# Shaping a minibinder against a DUF86 domain-containing protein

The starting design is a 93-residue minibinder that rests its second and third helices, and the loop after them, against a DUF86 domain-containing protein from Actinomycetota.

Target sequence: MTASRDDRLRRRLRDLQRFADDAAYTVELGAAAYLEDSSYGRVLRNNGRHIVVQVATVVEKLPPEFKAEYPDVDWVAIGRMRNLIAHHYDNVDDRLVFAALQRRIPALIERLFRDNGAS

Starting design: PTLREMLGAARTPEDYDAVLKALLDELAEDIADAKDVDPEAARELRALFRVAQRLALKFGGFTDDDYRALGELIEEFLRVRRAFRRRGGHHRR

Predicted structure:
């Protein structure tokens, strides 16, 4: 039971790292390509929005006890991000989504995987 | 309840999250109503939506300035809504 819960937590943390890697790759393609008025830009923006939703979904599944170890993380704000994208897709400012990929998601992962934060 | 009533009753972070969610929902509805009828109003509402998005994407909790900004957004939204409805005449469902 305890080992099985630890395994699920480790899998979810690995998923978050993979999504952060996807975010970093998307950012490397550049803001100009991401925001381009073209099919290519639309594919990148759809990808970027999906990464944010994936992160929020995994965070939702993290145990409350784990989240309690990181009181400086605004866990409510992460759910707010998903709701914005899922329910307001026509009005989402993709510059803000790109900034989340570039800064917010990497910062979350760095916080969770620091020497004194990971369990 | 109206956005003003929700804001005035809000005490906890969860209350303010509900206010922000309601603001975004009402902005989106008004943008949809305005976009083919009153492009100026739609542009103004989208600008307000963009500011509200920054609050929705903020990590680290709200500061006093953020709570003030939410109140100011609601008041500006209601001004734009009132002006749009006056220009549209009988804008009733």
């Amino acid at each position: 039971m305890t080992a099985s819960r630890d395994d699920r937590l480790r899998r979810r943390l690995r998923d978050l790292q993979r999504f952060a890697d996807d975010a970093a790759y998307t950012v490397e393609l550049g803001a100009a390509a991401y925001l381009e008025d073209s099919s290519y830009g639309r594919v990148l923006r759809n990808n970027g929005r999906h990464i944010v939703v994936q992160v929020a979904t995994v965070v939702e599944k993290l145990p409350p006890e784990f989240k309690a170890e990181y009181p400086d993380v605004d866990w409510v704000a992460i759910g707010r991000m998903r709701n914005l994208i899922a329910h307001h897709y026509d009005n989402v400012d993709d510059r803000l989504v790109f900034a989340a990929l570039q800064r917010r998601i990497p910062a979350l992962i760095e916080r969770l995987f620091r020497d004194n934060g990971a369990s | 309840p109206t956005l003003r009533e929700m804001l005035g009753a809000a005490r906890t972070p969860e209350d303010y999250d509900a206010v922000l969610k309601a603001l975004l929902d009402e902005l989106a509805e008004d943008i949809a109503d305005a976009k083919d009828v009153d492009p100026e109003a739609a542009r103004e509402l989208r600008a307000l939506f963009r500011v509200a998005q920054r609050l929705a994407l903020k990590f680290g909790g709200f500061t006093d300035d953020d709570y003030r900004a939410l109140g100011e957004l609601i008041e500006e939204f209601l001004r734009v809504r009132r002006a749009f409805r006056r220009r549209g005449g009988h804008h009733r469902r």

On binder helix 2, Asp17 forms a salt bridge with target Arg80, and Leu24 lies against target Leu84 and His88. From helix 3, Gln53 hydrogen-bonds to the backbone of a target loop, while Leu57 covers the target's hydrophobic Met81, Leu84 and Leu96.

All structures and effects on binding here are computed from a model of the complex, not measured. Mutations always refer to the binder, and each mutant is built on and compared with the best design so far.

## The His88 loop and the hydrophobic patch

Phe49, on helix 3, touches target Leu84, His88 and Asn91. What does Phe49His do?

Prediction: The mutant is expected to bind better, and His49 is carried forward. It stays against His88 and Asn91 but leaves Leu84, and the binder shifts, bringing its Leu57 and Phe59 onto target Arg80. A smaller, polar ring may suit this polar loop.

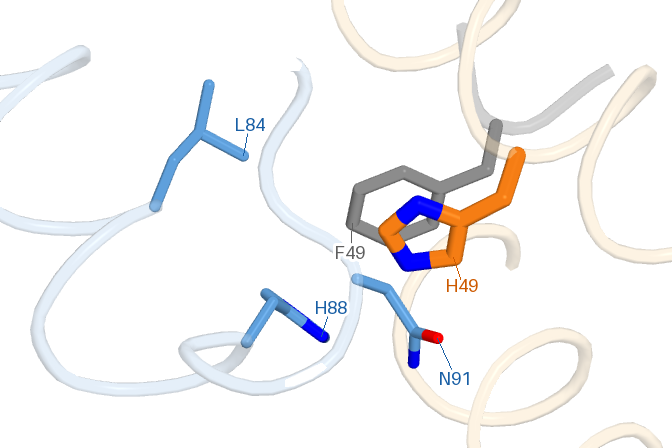
Phe49His is shown with the old side chain in gray, the new one in orange, and target Leu84, His88 and Asn91 in blue. Dashes in these pictures mark polar contacts in a single prediction; the text goes by what most predictions agree on, which may be fewer bonds.

Ile31, on helix 2, grazes target Asn91, while Leu57 now meets target Arg80, Met81, Leu84 and Leu96. How do Ile31Trp and Leu57Ile fare together?

Prediction: The pair underperforms badly in silico. Trp31 rests on Asn91, but Ile57 loses Arg80 and Leu84. Branching near the backbone may fit the patch poorly, though the bulky tryptophan could share the blame.

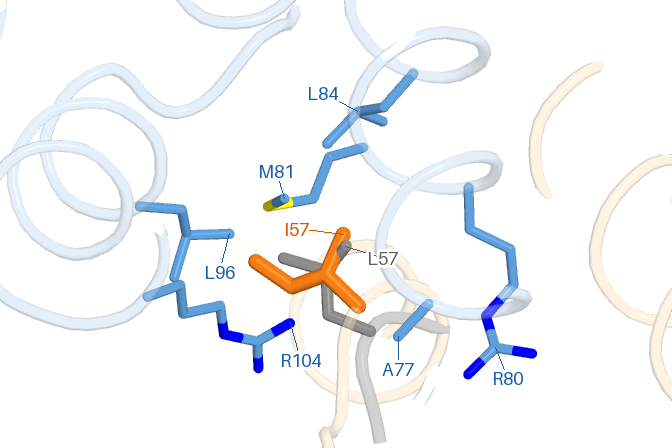
Leu57Ile is shown with target Arg80, Met81, Leu84, Leu96 and Arg104.

What if Leu24Val shortens the helix 2 side chain that meets target Leu84 and His88?

Prediction: Modelled binding is far worse, and the binder cannot be placed reliably. Leucine's reach is probably needed to span the gap.

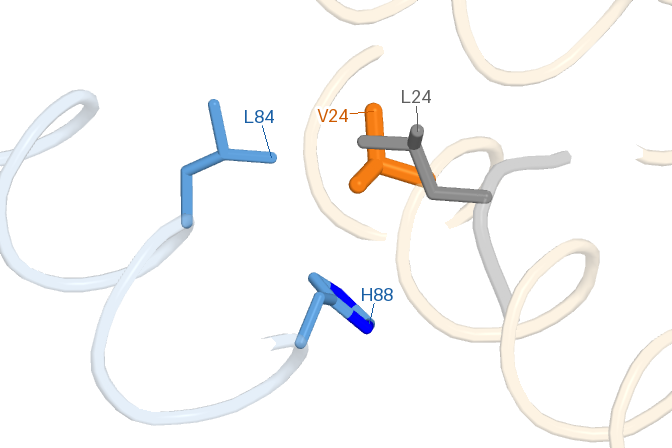
Leu24Val is shown beside target Leu84 and His88.

How does the patch around target Met81, Leu84 and Leu96 respond when Leu57Trp enlarges the side chain covering it?

Prediction: The mutation is expected to reduce affinity. Tryptophan reaches target Val97 and Ala100 but gives up Arg80, and neighbouring contacts rearrange. Its bulk may disturb how the binder sits.

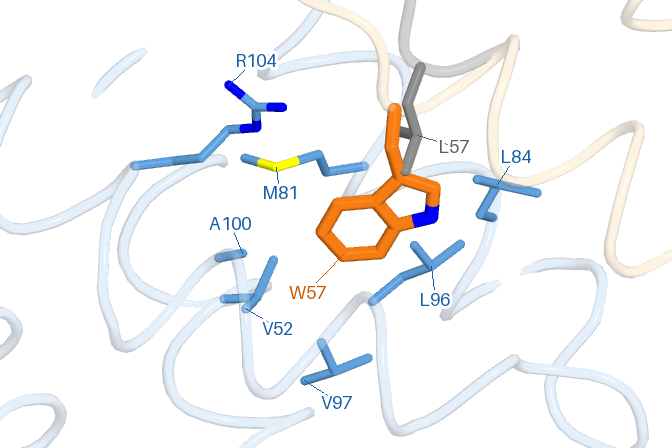
Leu57Trp is shown among target Met81, Leu84, Leu96, Val97 and Ala100.

## Along helix 3

Arg46 only brushes target Asn91, and Ala56 only brushes target Arg80. What comes of Arg46Asn with Ala56Gln?

Prediction: This mutant is predicted to bind worse. Asn46 remains peripheral, while Gln56 gains contact with target Leu84 and a backbone hydrogen bond with Arg80. These contacts do not explain the decline.

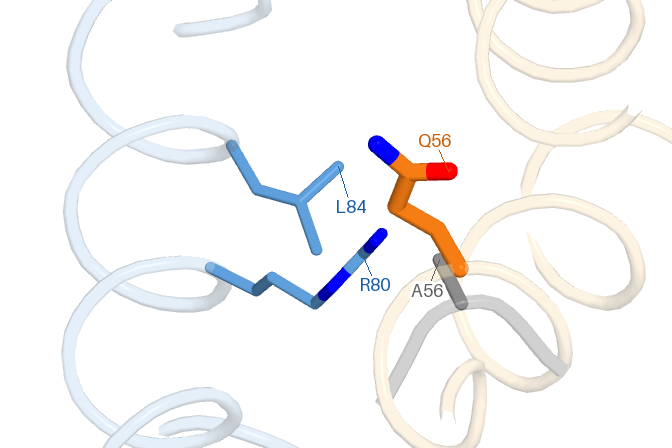
Ala56Gln is shown with target Arg80 and Leu84.

Gln53 lies against target Leu84 and Val92 and hydrogen-bonds to the backbone of Asn91 and Asp93. Does the shorter amide of Gln53Asn matter?

Prediction: A large loss of affinity is expected, and no trustworthy bound arrangement emerges. One methylene shorter, asparagine probably cannot reach the same backbone atoms.

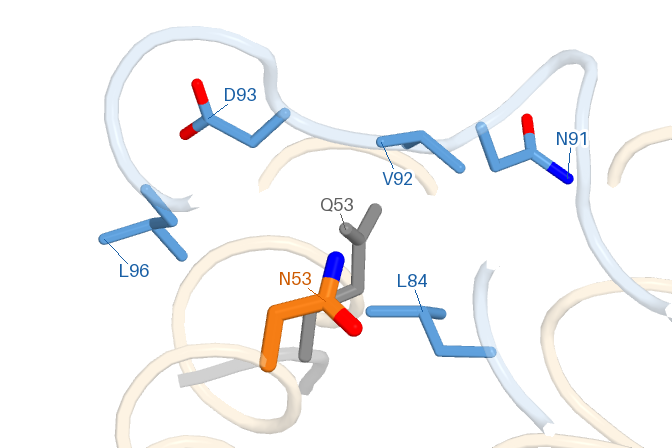
Gln53Asn is shown with target Leu84, Asn91, Val92 and Asp93.

His49 touches target His88 and Asn91, and Arg50 lies against target Asp93, near the likewise positive Arg95. What happens with His49Thr and Arg50Glu?

Prediction: Together they are predicted to be very harmful, leaving the binder's position uncertain. Losing the ring may cost packing, and glutamate may be repelled by Asp93, but the effects cannot be separated.

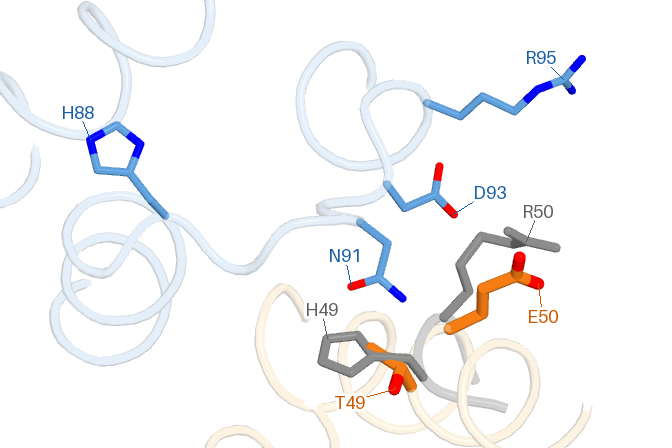
His49Thr and Arg50Glu are shown with target His88, Asn91, Asp93 and Arg95.

Arg50Lys keeps the positive charge beside target Asp93, while Phe59Val trims a binder loop residue resting on target Arg80. How does this combination do?

Prediction: It performs about the same in silico and is not kept. Lys50 still sits by Asp93 and Arg95, and Val59 still meets Arg80, which may be why little changes.

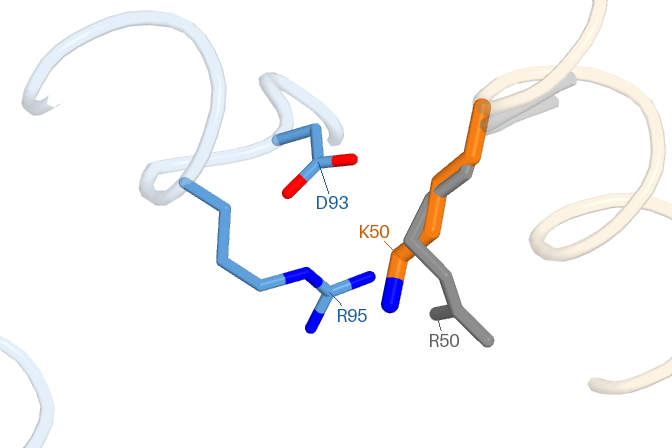
Arg50Lys is shown beside target Asp93 and Arg95.

## Around target Arg80 and Asn91

Asp17, on helix 2, pairs with target Arg80. What follows when Asp17Gln removes its charge?

Prediction: The change is predicted to be harmless but offers no gain, so Asp17 stays. Glutamine lies against Arg80 without a salt bridge, suggesting that the charge is dispensable here.

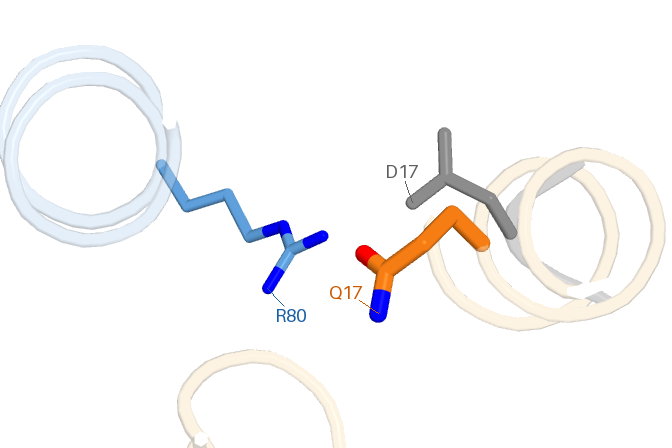
Asp17Gln is shown next to target Arg80.

Ala28, also on helix 2, scarcely reaches target His88 and Asn91. What is the effect of Ala28His?

Prediction: Computed binding is much worse. Histidine contacts His88 and hydrogen-bonds to Asn91, but binder Leu57 and Phe59 lose target Arg80. A larger residue here may lever the binder out of position.

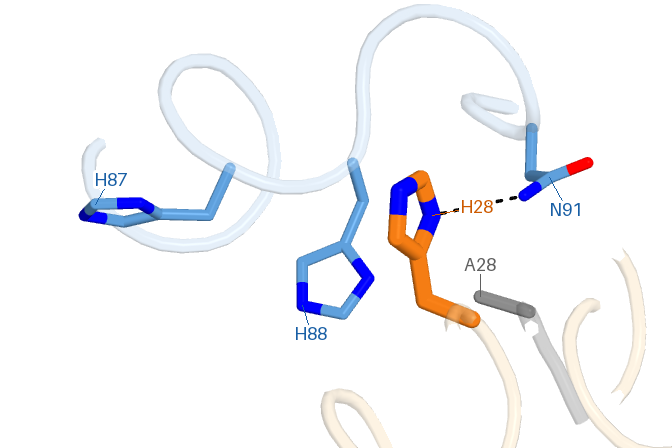
Ala28His is shown with target His87, His88 and Asn91.

Target Arg80 has a salt bridge with Asp17 and faint contact with Ala56. What if Asp17Glu and Ala56Tyr lengthen both binder side chains?

Prediction: The pair is expected to enhance affinity, and both are carried forward. Glu17 keeps the salt bridge, while Tyr56 lies across target Arg80 and Leu84 and hydrogen-bonds to Asn83. Tyrosine's ring and hydroxyl plausibly suit this mixed surface, although neither mutation is tested alone.

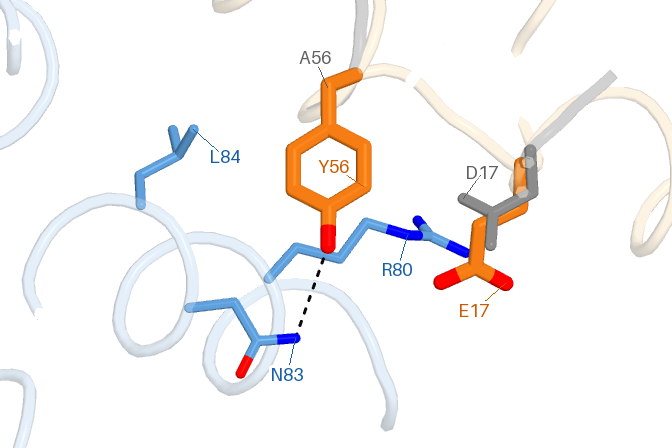
Asp17Glu and Ala56Tyr are shown with target Arg80, Asn83 and Leu84.

In the binder loop, Phe59 now touches target Arg80 and shares a backbone hydrogen bond with it. How does Phe59Val fare by itself?

Prediction: It outperforms the best design so far in silico and is kept. Val59 stays on Arg80 without the hydrogen bond, and binder Asp25 regains one with target His88. The smaller residue may let the binder settle. Its earlier neutral showing came with Lys50 and without Glu17 or Tyr56, so context seems to matter.

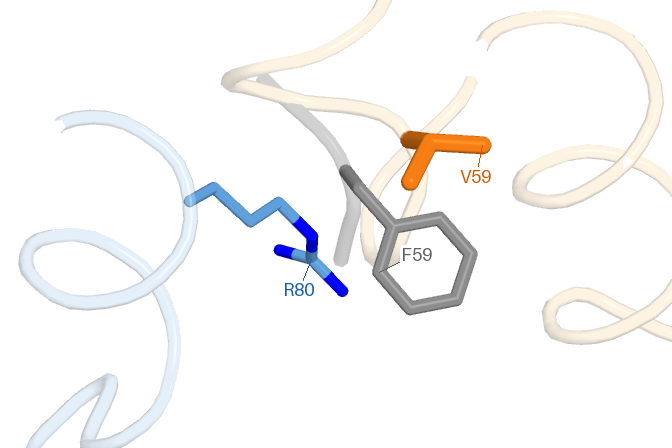
Phe59Val is shown against target Arg80.

## The centre and rim of the interface

Ala28 sits at the fringe of target His88 and Asn91, and Leu57 spans target Arg80, Met81, Leu84 and Leu96. What do Ala28Tyr and Leu57Val bring?

Prediction: The mutant is expected to bind worse. Tyr28 meets His88 and Asn91, but binder Leu24 and Asp25 lose His88. Val57 picks up target Ala77 while abandoning Leu84 and Leu96. Crowding at one site, thinner packing at the other, or both could be responsible.

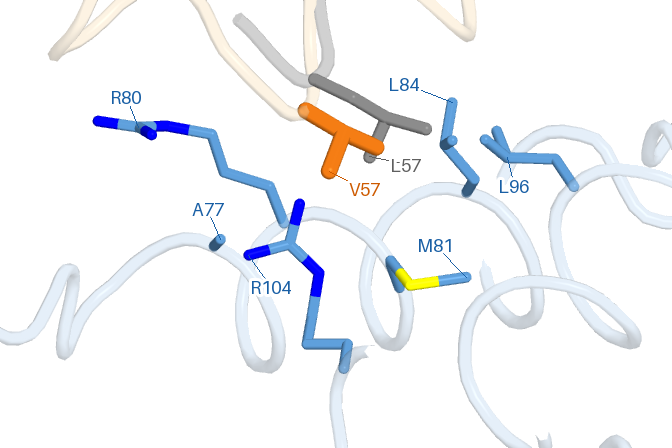
Leu57Val is shown with target Ala77, Arg80, Met81, Leu84 and Leu96.

Tyr56 engages target Arg80, Asn83 and Leu84, and Val59 touches Arg80. Where do Tyr56Asp and Val59Met lead?

Prediction: Modelled affinity falls sharply. Asp56 forms a salt bridge with Arg80 but loses Asn83 and Leu84, while Met59 stays on Arg80. A charge pair may be a poor substitute for the ring's coverage, though methionine could also contribute.

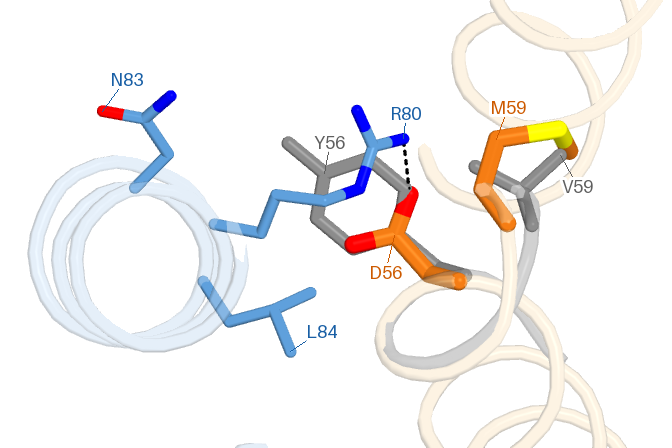
Tyr56Asp and Val59Met are shown with target Arg80, Asn83 and Leu84.

On helix 3, Gln53 bonds to the target backbone at Asn91 and Asp93. What does Gln53Ala do?

Prediction: It is predicted to be very harmful. Alanine retains only target Leu84, and binder Leu57 loses target Leu96. Together with the asparagine mutant, this suggests that both the amide and its reach matter.

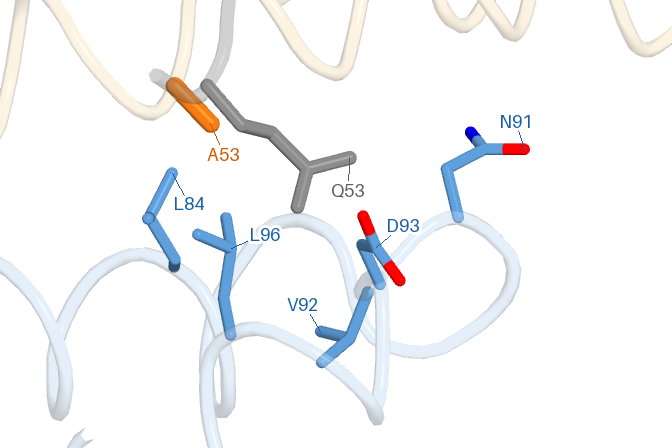
Gln53Ala is shown with target Leu84, Asn91, Val92, Asp93 and Leu96.

Arg46, earlier on that helix, makes glancing contact with target Asn91. How about Arg46Gln?

Prediction: Expected binding is essentially unchanged, and Arg46 stays. Glutamine is just as marginal to Asn91, so this position probably contributes little.

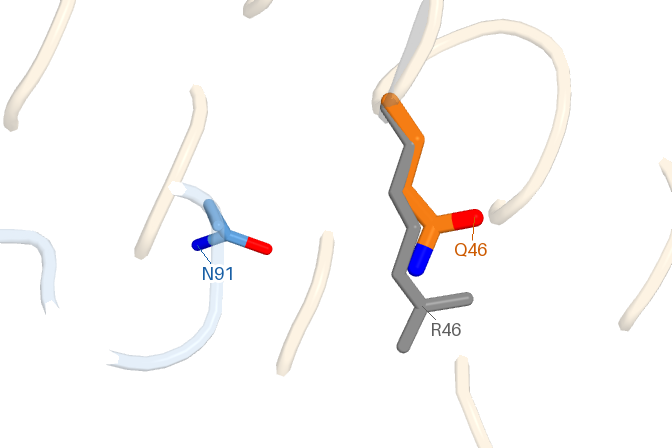
Arg46Gln is shown near target Asn91.

Ala28 hardly meets target His88 and Asn91. What happens when Ala28Leu puts a longer hydrophobic side chain there?

Prediction: The mutant underperforms in silico. Leucine contacts both target residues, but binder Leu24 loses His88. As with histidine and tyrosine, added bulk seems to come at the expense of existing contacts.

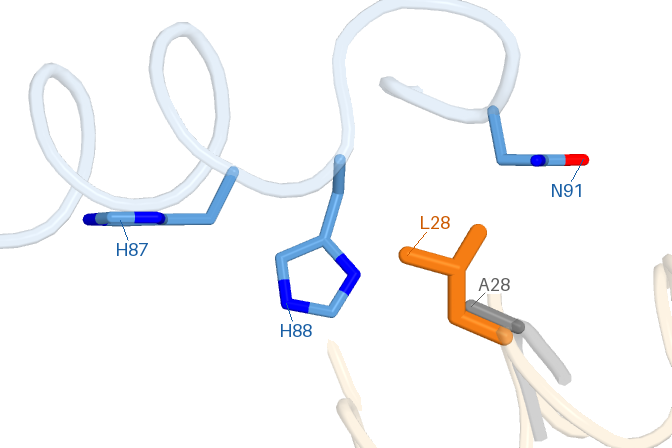
Ala28Leu is shown with target His87, His88 and Asn91.

## The whole interface

The best design overall carries Asp17Glu, Phe49His, Ala56Tyr and Phe59Val. It is predicted to bind far better than the start, with a confidently modelled interface.

Final design: PTLREMLGAARTPEDYEAVLKALLDELAEDIADAKDVDPEAARELRALHRVAQRLYLKVGGFTDDDYRALGELIEEFLRVRRAFRRRGGHHRR

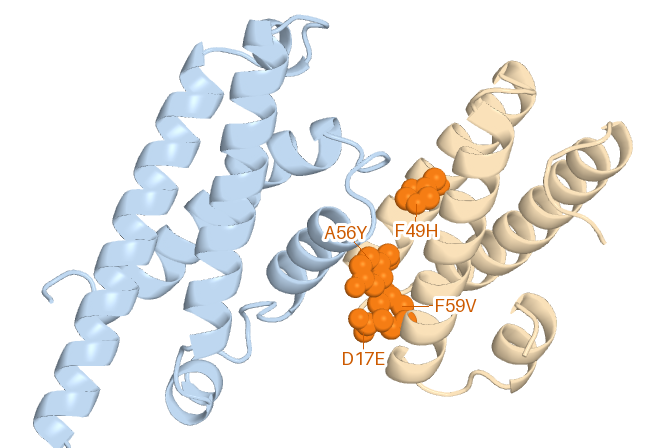
The final complex is shown with the target in pale blue, the binder in pale orange and the mutated side chains as orange spheres.

The predictions favor a binder centred on target Leu84, with leucines at binder positions 24 and 57 covering the hydrophobic surface and glutamine at 53 reaching the target loop's backbone. Around these, they favor histidine at 49 against target His88 and Asn91. Facing target Arg80, they prefer tyrosine at 56 together with glutamate at 17 and, in that setting, a compact valine at 59.

Binder positions 17 and 46 appear to tolerate glutamine, while position 28 does best as alanine. The predictions argue against shortening Leu24 or Gln53 and against reshaping Leu57. On the evidence of paired mutations only, they also disfavor acidic residues at 50 and 56. An added contact is no guarantee of better predicted binding, especially when it displaces others.